# Designing a minibinder for a *Limosilactobacillus* sugar O-acetyltransferase

Target sequence: MKTEKEKMLAGEVFNVYDPELVKERQYARQLVERFNALGEMNPTASNTVIRQLFGHVGEKCEVHPQFKCDYGYNIYVDDDFFANYDCVMLDVSPIRLGKHCLLGPRVQIYTVNHPLDPQLRCNGAYGQSKDVTIGDDAWIGSDSIIAGNSAKVIKKLYCLKYS

Starting binder sequence: GEFERLSDEELKNLLRELVEIVSKRALTKEERAKAREVIKVLERRGPAATDYELVNKFIFLVNERAEKAKRQ

Backbone model:
């Protein structure tokens, strides 16, 4: 019998109000609020909070507030990670970023979506998710949105409006 | 770092030079490292310094070269 957390991590339909999942999101929220309250003036303390929040952080990590995520522990960043301000990572399933990744401001990475089944979707109590994997040396420009809900992963692309 | 002493315009000019290079060939490992540090310094200085159209154009070209190399 799979727990709701096991269902979530397997990409199956899961109950978002499961007590274990609620507790884990509340813990992540506490860390996120602490990170954002430290602001730009406390980089060592901020980095310590990011390393508590993320599932893995390699050598050299720089994340600028404000930041938001669902669980934190599903975020895996390798060496030399940089994310500018106002990034969002909805890590219901794993988000994995390789070495030397650079995120501009307001980059949004979503693993979660509503269930594909319309009746479950209308309820609002159920979620479904898919992993997002981004390789080494990915540079993602400001305001980019990366989502796994269409089964497509945008690894290294940003579309410029005009040059 | 060596780039933090430079003005916003000096940093943008370095990035424009890198745009010219990547338009013609893939960047070397050293040029990618330089570009990454220049972009990080600009991004830390905020929107007035960064010229996001320039940064996003550069990022697009780097990614385009990486995709081209995979096909070959």
């Amino acid at each position: 019998m799979k727990t709701e957390k096991e269902k979530m991590l397997a990409g199956e339909v899961f109950n978002v109000y499961d007590p274990e999942l609620v507790k884990e999101r509340q813990y992540a929220r506490q860390l996120v609020e602490r990170f954002n309250a430290l602001g730009e003036m406390n980089p060592t303390a901020s980095n310590t909070v990011i390393r508590q929040l993320f599932g893995h952080v390699g050598e050299k990590c720089e994340v600028h507030p404000q930041f938001k995520c669902d669980y934190g522990y599903n975020i895996y960043v390798d060496d030399d990670f940089f994310a500018n301000y106002d990034c969002v990572m909805l890590d219901v399933s794993p988000i994995r970023l390789g070495k030397h990744c650079l995120l501009g401001p307001r980059v949004q990475i979503y693993t979660v979506n509503h269930p594909l089944d319309p009746q479950l979707r209308c309820n609002g109590a159920y979620g479904q998710s898919k992993d997002v994997t981004i390789g080494d040396d990915a540079w993602i420009g400001s305001d980019s949105i990366i989502a796994g809900n269409s089964a497509k992963v945008i690894k290294k692309l940003y579309c410029l409006k005009y040059s | 770092g060596e780039f933090e002493r430079l003005s916003d315009e000096e940093l943008k000019n370095l990035l424009r030079e890198l745009v010219e290079i990547v338009s013609k060939r893939a960047l070397t490992k050293e040029e990618r490292a330089k570009a990454r540090e220049v972009i990080k310094v600009l991004e830390r200085r905020g929107p007035a310094a960064t010229d996001y159209e320039l940064v996003n154009k550069f990022i697009f070209l780097v990614n385009e070269r990486a995709e081209k190399a995979k096909r070959q």

Every structure here is modelled, and each effect on binding comes from calculation rather than experiment.

## Mutant 1

How is the R32→K/N63→Y binder predicted to compare with the starting design?

It is predicted to bind about as well. With or without these substitutions, in helices 2 and 3, the binder has no reliable placement on the target. The starting sequence remains the working design.

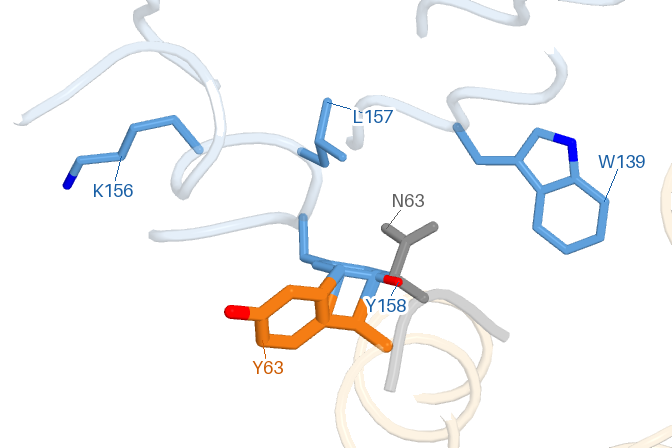
N63→Y near target W139 and Y158, with the old side chain gray, the new one orange and target residues blue. Each close-up shows one of several predicted models, with close polar atoms joined by dashes; a bond that most other predictions lack is treated as absent in the text.

## Mutant 2

Is R32→K/E43→Y a better, worse or equivalent binder?

Better, by prediction, and it becomes the working design. Helix 2 now settles onto the target: binder Y43 lies against target F82, N84, L102, G104 and P105, and binder K32 against target W139. An aromatic ring suits this largely nonpolar patch better than a carboxylate. Since R32→K brought no gain in mutant 1, the tyrosine is the likelier cause.

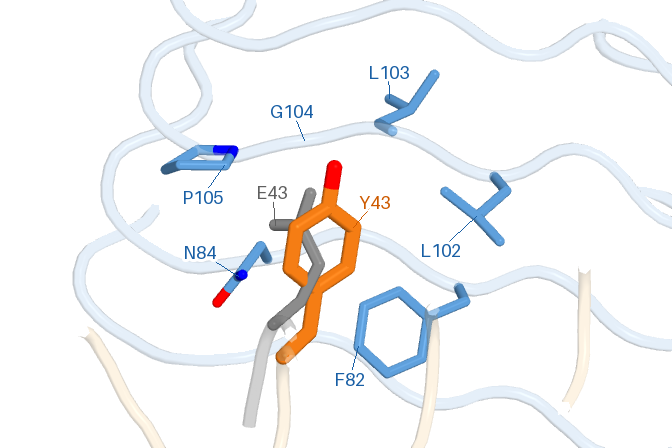
E43→Y with target F82, N84, L102 and P105.

## Mutant 3

What is the expected effect of A35→L/I39→T/Y43→R?

Binding is expected to fall sharply, and the binder loses its defined placement. In the working design, these helix 2 positions touch target W139, L102 and the F82 patch, respectively. Added bulk at 35 and polarity at 39 and 43 probably spoil that nonpolar fit.

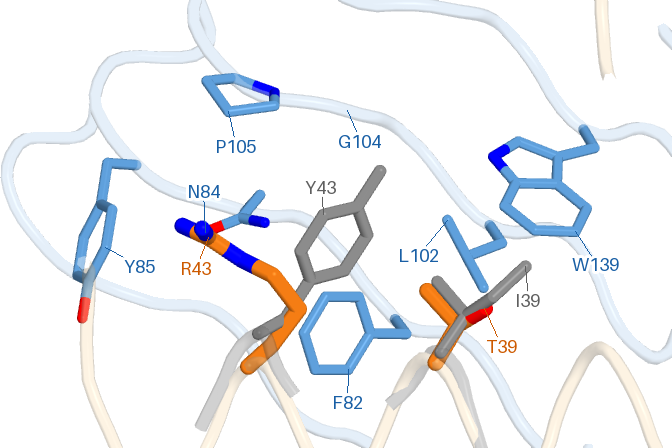
Y43→R/I39→T with target F82, L102, P105 and W139.

## Mutant 4

How does R44→L/Y52→R/F60→L bind compared with the working design?

More weakly, as modelled. Binder L44 touches target H64 but forfeits the salt bridge to target E62. On helix 3, R52 pairs with target D143 at the expense of tyrosine's contacts with target Y85 and P105, while position 60 loses a marginal contact. Binder K40 also switches from target D80 to E62. The new charge pairs apparently do not repay the losses.

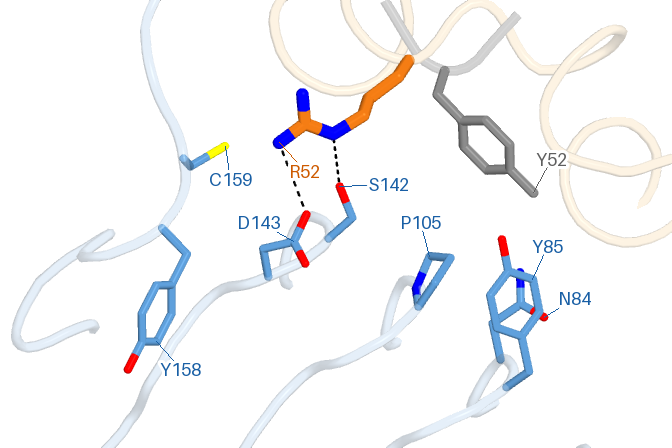
Y52→R with target Y85, P105 and D143.

## Mutant 5

Does Y52→E/V62→K make a better, worse or equivalent binder?

A much better one is predicted, and both substitutions enter the working design. Binder E52 keeps the hydrogen bond to target Y85 and adds a salt bridge to target R106, despite the like-charged D143 nearby. Binder K62 still lies along target W139 and also hydrogen-bonds to the D137 backbone, using both its hydrocarbon stem and its amine. Either substitution could drive the gain.

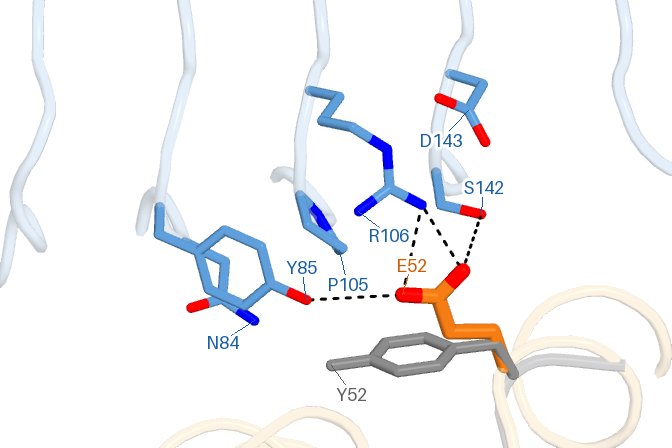
Y52→E with target Y85, R106 and D143.

## Mutant 6

What should R44→K/N56→Y/F60→L do to binding?

It is expected to diminish it greatly. Binder K44 preserves the salt bridge to target E62, and L60 gives up only a faint contact. Binder Y56, however, trades asparagine's hydrogen bonds to target S142 for contact with G141 and L160, and binder E52 parts from target R106. The ring may be too bulky for this polar spot.

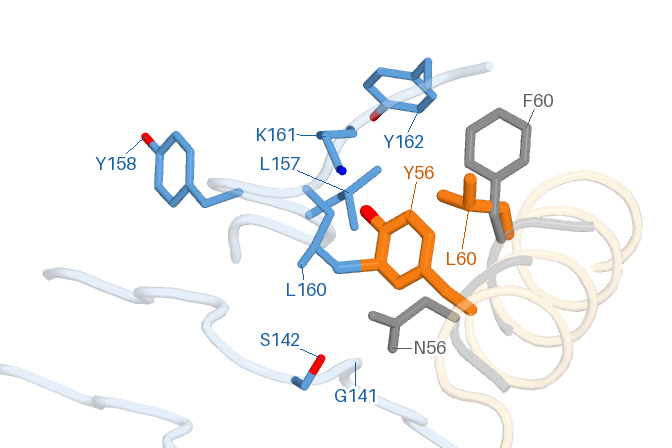
N56→Y/F60→L with target G141, S142, Y158 and L160.

## Mutant 7

How does R36→Y/K40→Y compare with the working design?

It is predicted to bind more weakly. Both original helix 2 residues form salt bridges with target D80. Binder Y36 retains target L102, W139 and a hydrogen bond to the D80 backbone, while Y40 meets target F82 and hydrogen-bonds to E62. Neither offers D80 a positive charge, which plausibly contributes.

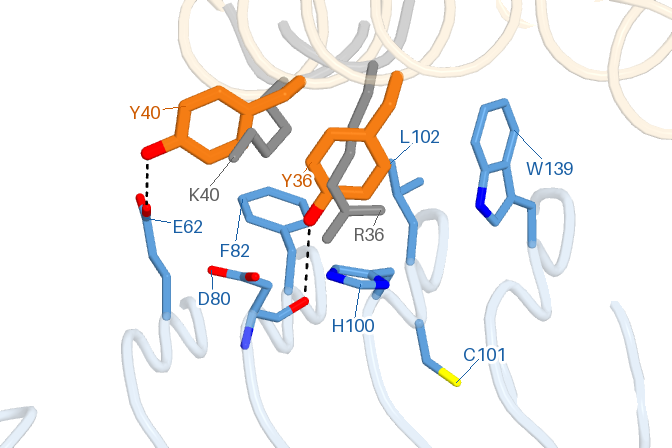
R36→Y/K40→Y with target E62, D80, F82 and W139.

## Mutant 8

Is A35→V/E52→Y better, worse or equivalent?

Much worse, by prediction. Binder V35 touches target W139 as alanine does. The restored Y52 regains target P105 and keeps Y85, but loses the salt bridge to R106. This supports a role for glutamate in mutant 5, although valine, which is bulkier and less suited to helices than alanine, may share the blame.

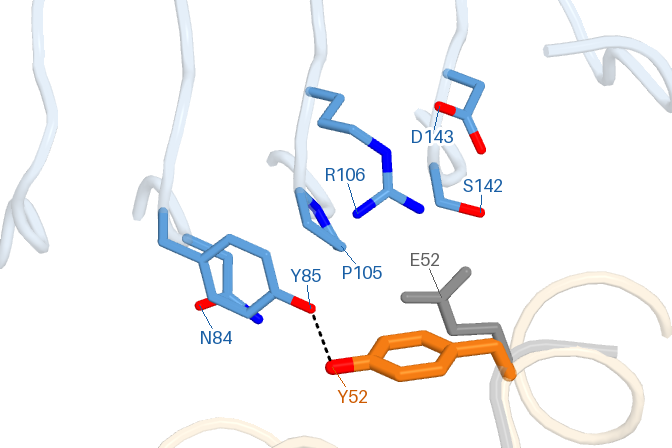
E52→Y with target Y85, P105 and R106.

## Mutant 9

What effect is expected from V55→I/F58→L/F60→R?

Binding is expected to improve, and this becomes the working design. On helix 3, L58 takes over phenylalanine's contact with target W139, while I55 and R60 have no lasting target partner. Binder R36 exchanges its backbone hydrogen bonds for one to the target H100 side chain and a salt bridge to D137. The effect may be indirect, since the substituted residues' own contacts do not explain it.

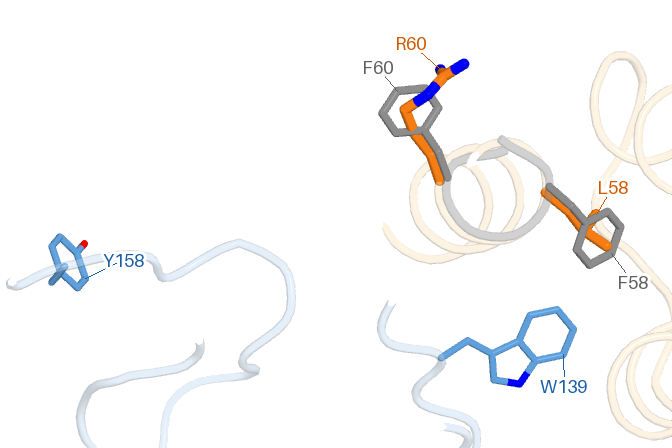
F58→L/F60→R with target W139 and Y158.

## Mutant 10

How does K40→N/R44→Q bind relative to the working design?

Far more weakly, as modelled. Binder N40 hydrogen-bonds to target E62 and Q44 to target H64, but the salt bridges to D80 and E62 disappear, as does position 40's contact with L102. Shorter, neutral amides seem poor replacements for long cations beside these acidic residues.

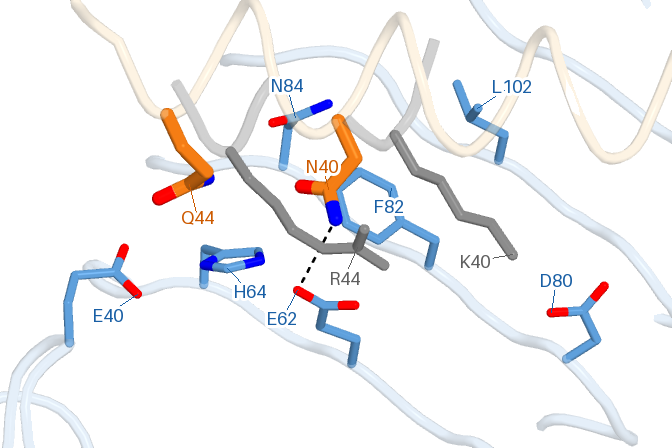
K40→N/R44→Q with target E62, H64, D80 and F82.

## Mutant 11

Is I39→A/R71→D a better, worse or equivalent binder?

It is predicted to be much worse. Binder A39 touches target W139 instead of L102, and binder K32 and R36 both lose W139. Position 71, near the binder's end, stays clear of the target either way, so removing isoleucine's nonpolar bulk is the likelier cause.

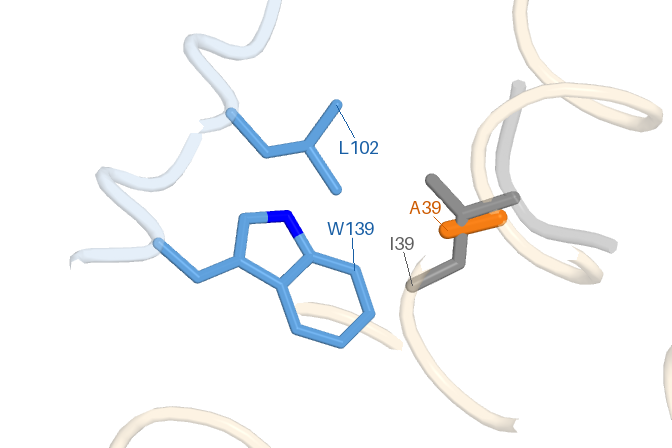
I39→A with target L102 and W139.

## Mutant 12

What is the expected effect of K40→L/Y43→F/K62→L?

Binding is expected to diminish. Binder F43 covers the same patch as tyrosine, plus target L102. The leucines keep the lysines' nonpolar contacts, but L40 loses the salt bridge to target D80 and L62 the hydrogen bond to the target D137 backbone. The lysines' charged tips probably matter.

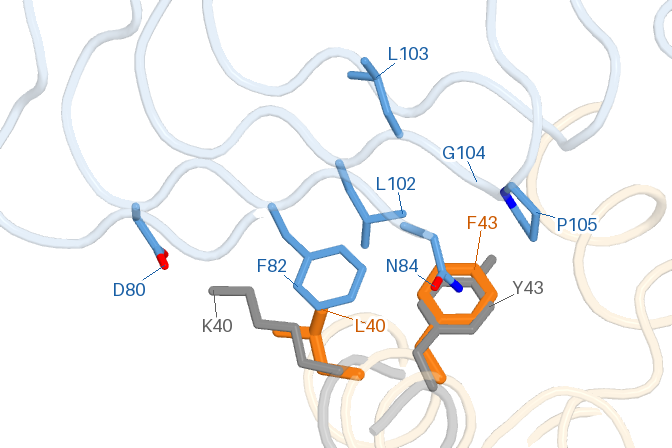
Y43→F/K40→L with target D80, F82, L102 and P105.

## Mutant 13

How does K62→V/N63→R/E67→A compare with the working design?

Its predicted binding is weaker. Binder K62 and N63 normally hydrogen-bond to the target backbone at D137 and W139, whereas V62 and R63 merely graze W139. Position 67 has no regular partner before or after. Helix 3 appears to benefit from its hold on this target loop.

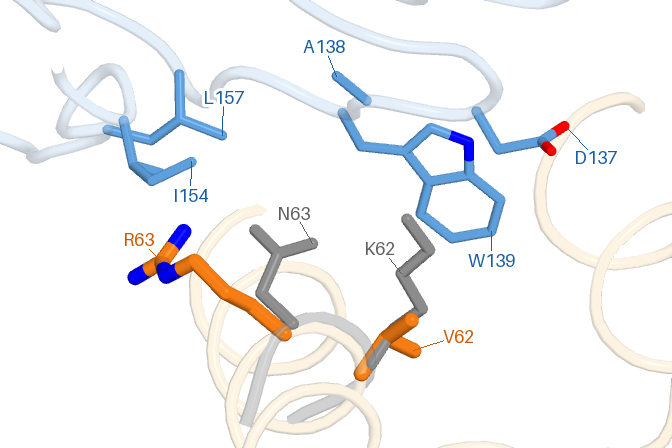
N63→R/K62→V with target D137, A138 and W139.

## Mutant 14

Is R44→K/E67→K better, worse or equivalent?

Worse, by prediction. Binder K44 keeps the salt bridge to target E62 and adds contact with H64, while K67 stays off the target. Binder R36 shifts from the target H100 and D137 side chains to backbone partners, and binder P47 leaves target Y85. These rearrangements offer no clear explanation.

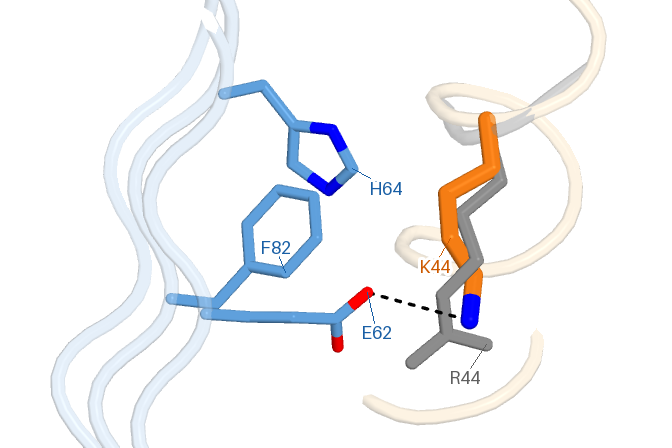
R44→K with target E62, H64 and F82.

## Mutant 15

What should K32→I/I39→F do to binding?

A large decline is expected. Binder I32 still touches target W139, and F39 reaches both L102 and W139. Between them, however, binder R36 loses its bonds to target H100 and D137. The ring may crowd this site, though K32→I could also contribute.

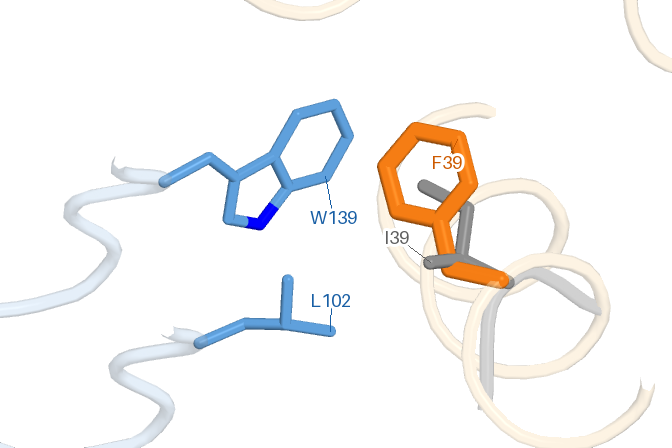
I39→F with target L102 and W139.

## Mutant 16

How does R36→E/I59→K bind compared with the working design?

Much more weakly, as modelled. Binder E36 hydrogen-bonds to target W139 but puts a negative charge beside D80 and D137, arginine's former salt-bridge partners. Binder K59 keeps W139 and gains a hydrogen bond to the target I140 backbone. Repulsion is the likely problem, although burying lysine may also cost something.

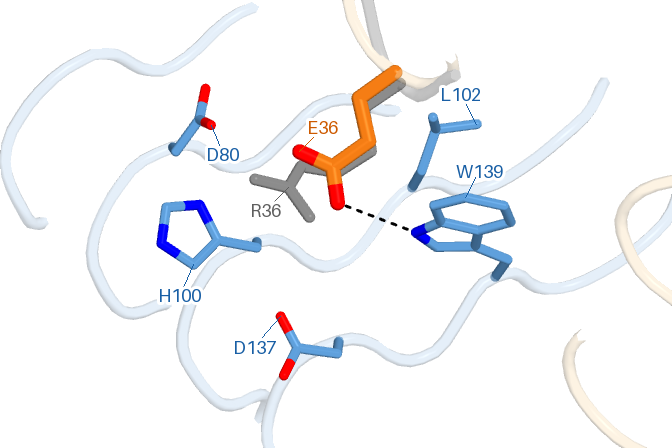
R36→E with target D80, H100, D137 and W139.

## Mutant 17

Is R44→H/L58→E/E67→P a better, worse or equivalent binder?

Much worse in the prediction, and the binder shifts on the target. Binder H44 offers target E62 a hydrogen bond instead of a salt bridge, and E58 abandons target W139. P67 has no target partner, but proline can disrupt helix 3. Any of these could be responsible.

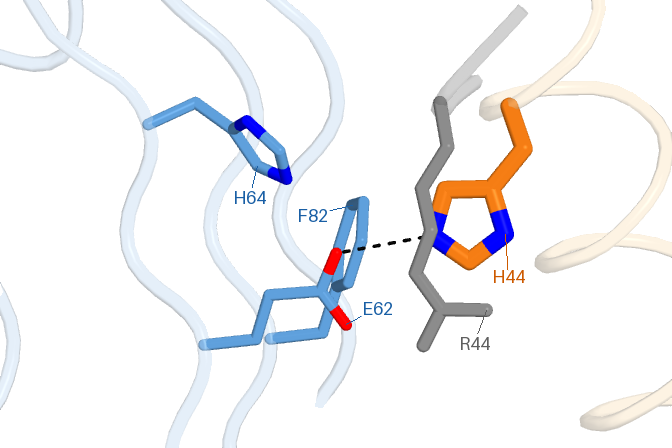
R44→H with target E62, H64 and F82.

## Mutant 18

What effect is expected from R36→L/K70→D?

Essentially none is expected, and the working design stays. Binder L36 gives up the salt bridges to target D80 and D137 but nestles against H100, L102 and W139. Binder D70 removes a positive charge near target K152. Either nonpolar contact can replace arginine's bonds, or relieved repulsion offsets their loss.

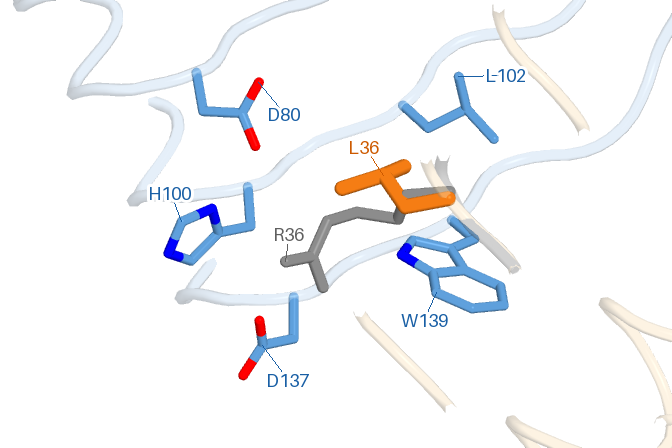
R36→L with target H100, L102 and W139.

## Mutant 19

How does Y43→D/R71→W compare with the working design?

It is predicted to bind more weakly. Binder D43 keeps target F82 and hydrogen-bonds to N84 but no longer reaches G104 or P105. Position 71 remains away from the target, so the missing ring at 43 is the probable cause.

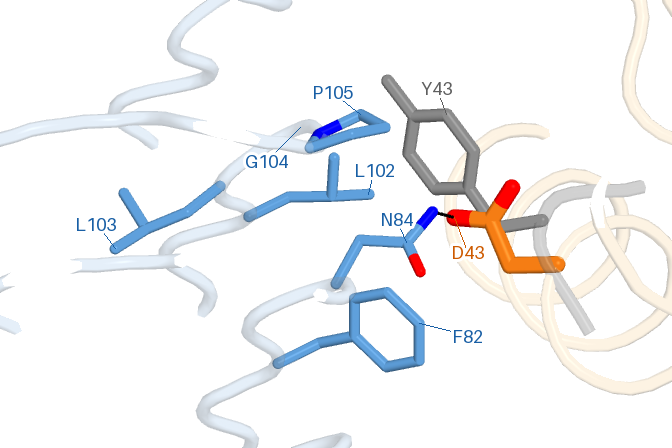
Y43→D with target F82, N84, G104 and P105.

## What the target wants

The best design is mutant 9, which carries R32→K/E43→Y/Y52→E/V55→I/F58→L/F60→R/V62→K. It has a confidently modelled interface and is predicted to bind far better than the start.

Final binder sequence: GEFERLSDEELKNLLRELVEIVSKRALTKEEKAKAREVIKVLYRRGPAATDEELINKLIRLKNERAEKAKRQ

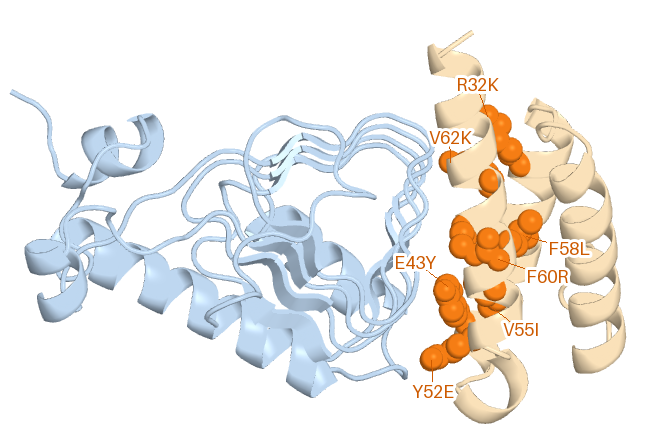
The final complex, with the target pale blue, the binder pale orange and side chains that differ from the start as orange spheres.

Because substitutions come in groups, preferences at single positions are inferences. On binder helix 2, the predictions favor an aromatic ring at 43 over target F82 and P105, a medium-sized aliphatic residue at 39 against target L102, and a small A35 beside target W139. They favor K40 and R44 facing target D80 and E62. Position 36 suits arginine and tolerates leucine, at least alongside K70→D.

On helix 3, they favor E52 for target R106 and a compact, polar N56 for target S142. Nonpolar L58 and I59 join the stems of binder K32 and K62 around target W139, while binder K62 and N63 hydrogen-bond to that loop's backbone.

The predictions argue against an acid at 36, charged residues at 43, shrinking or enlarging 39, a bulky ring at 56, and removing the positive charges at 40, 44 and 62.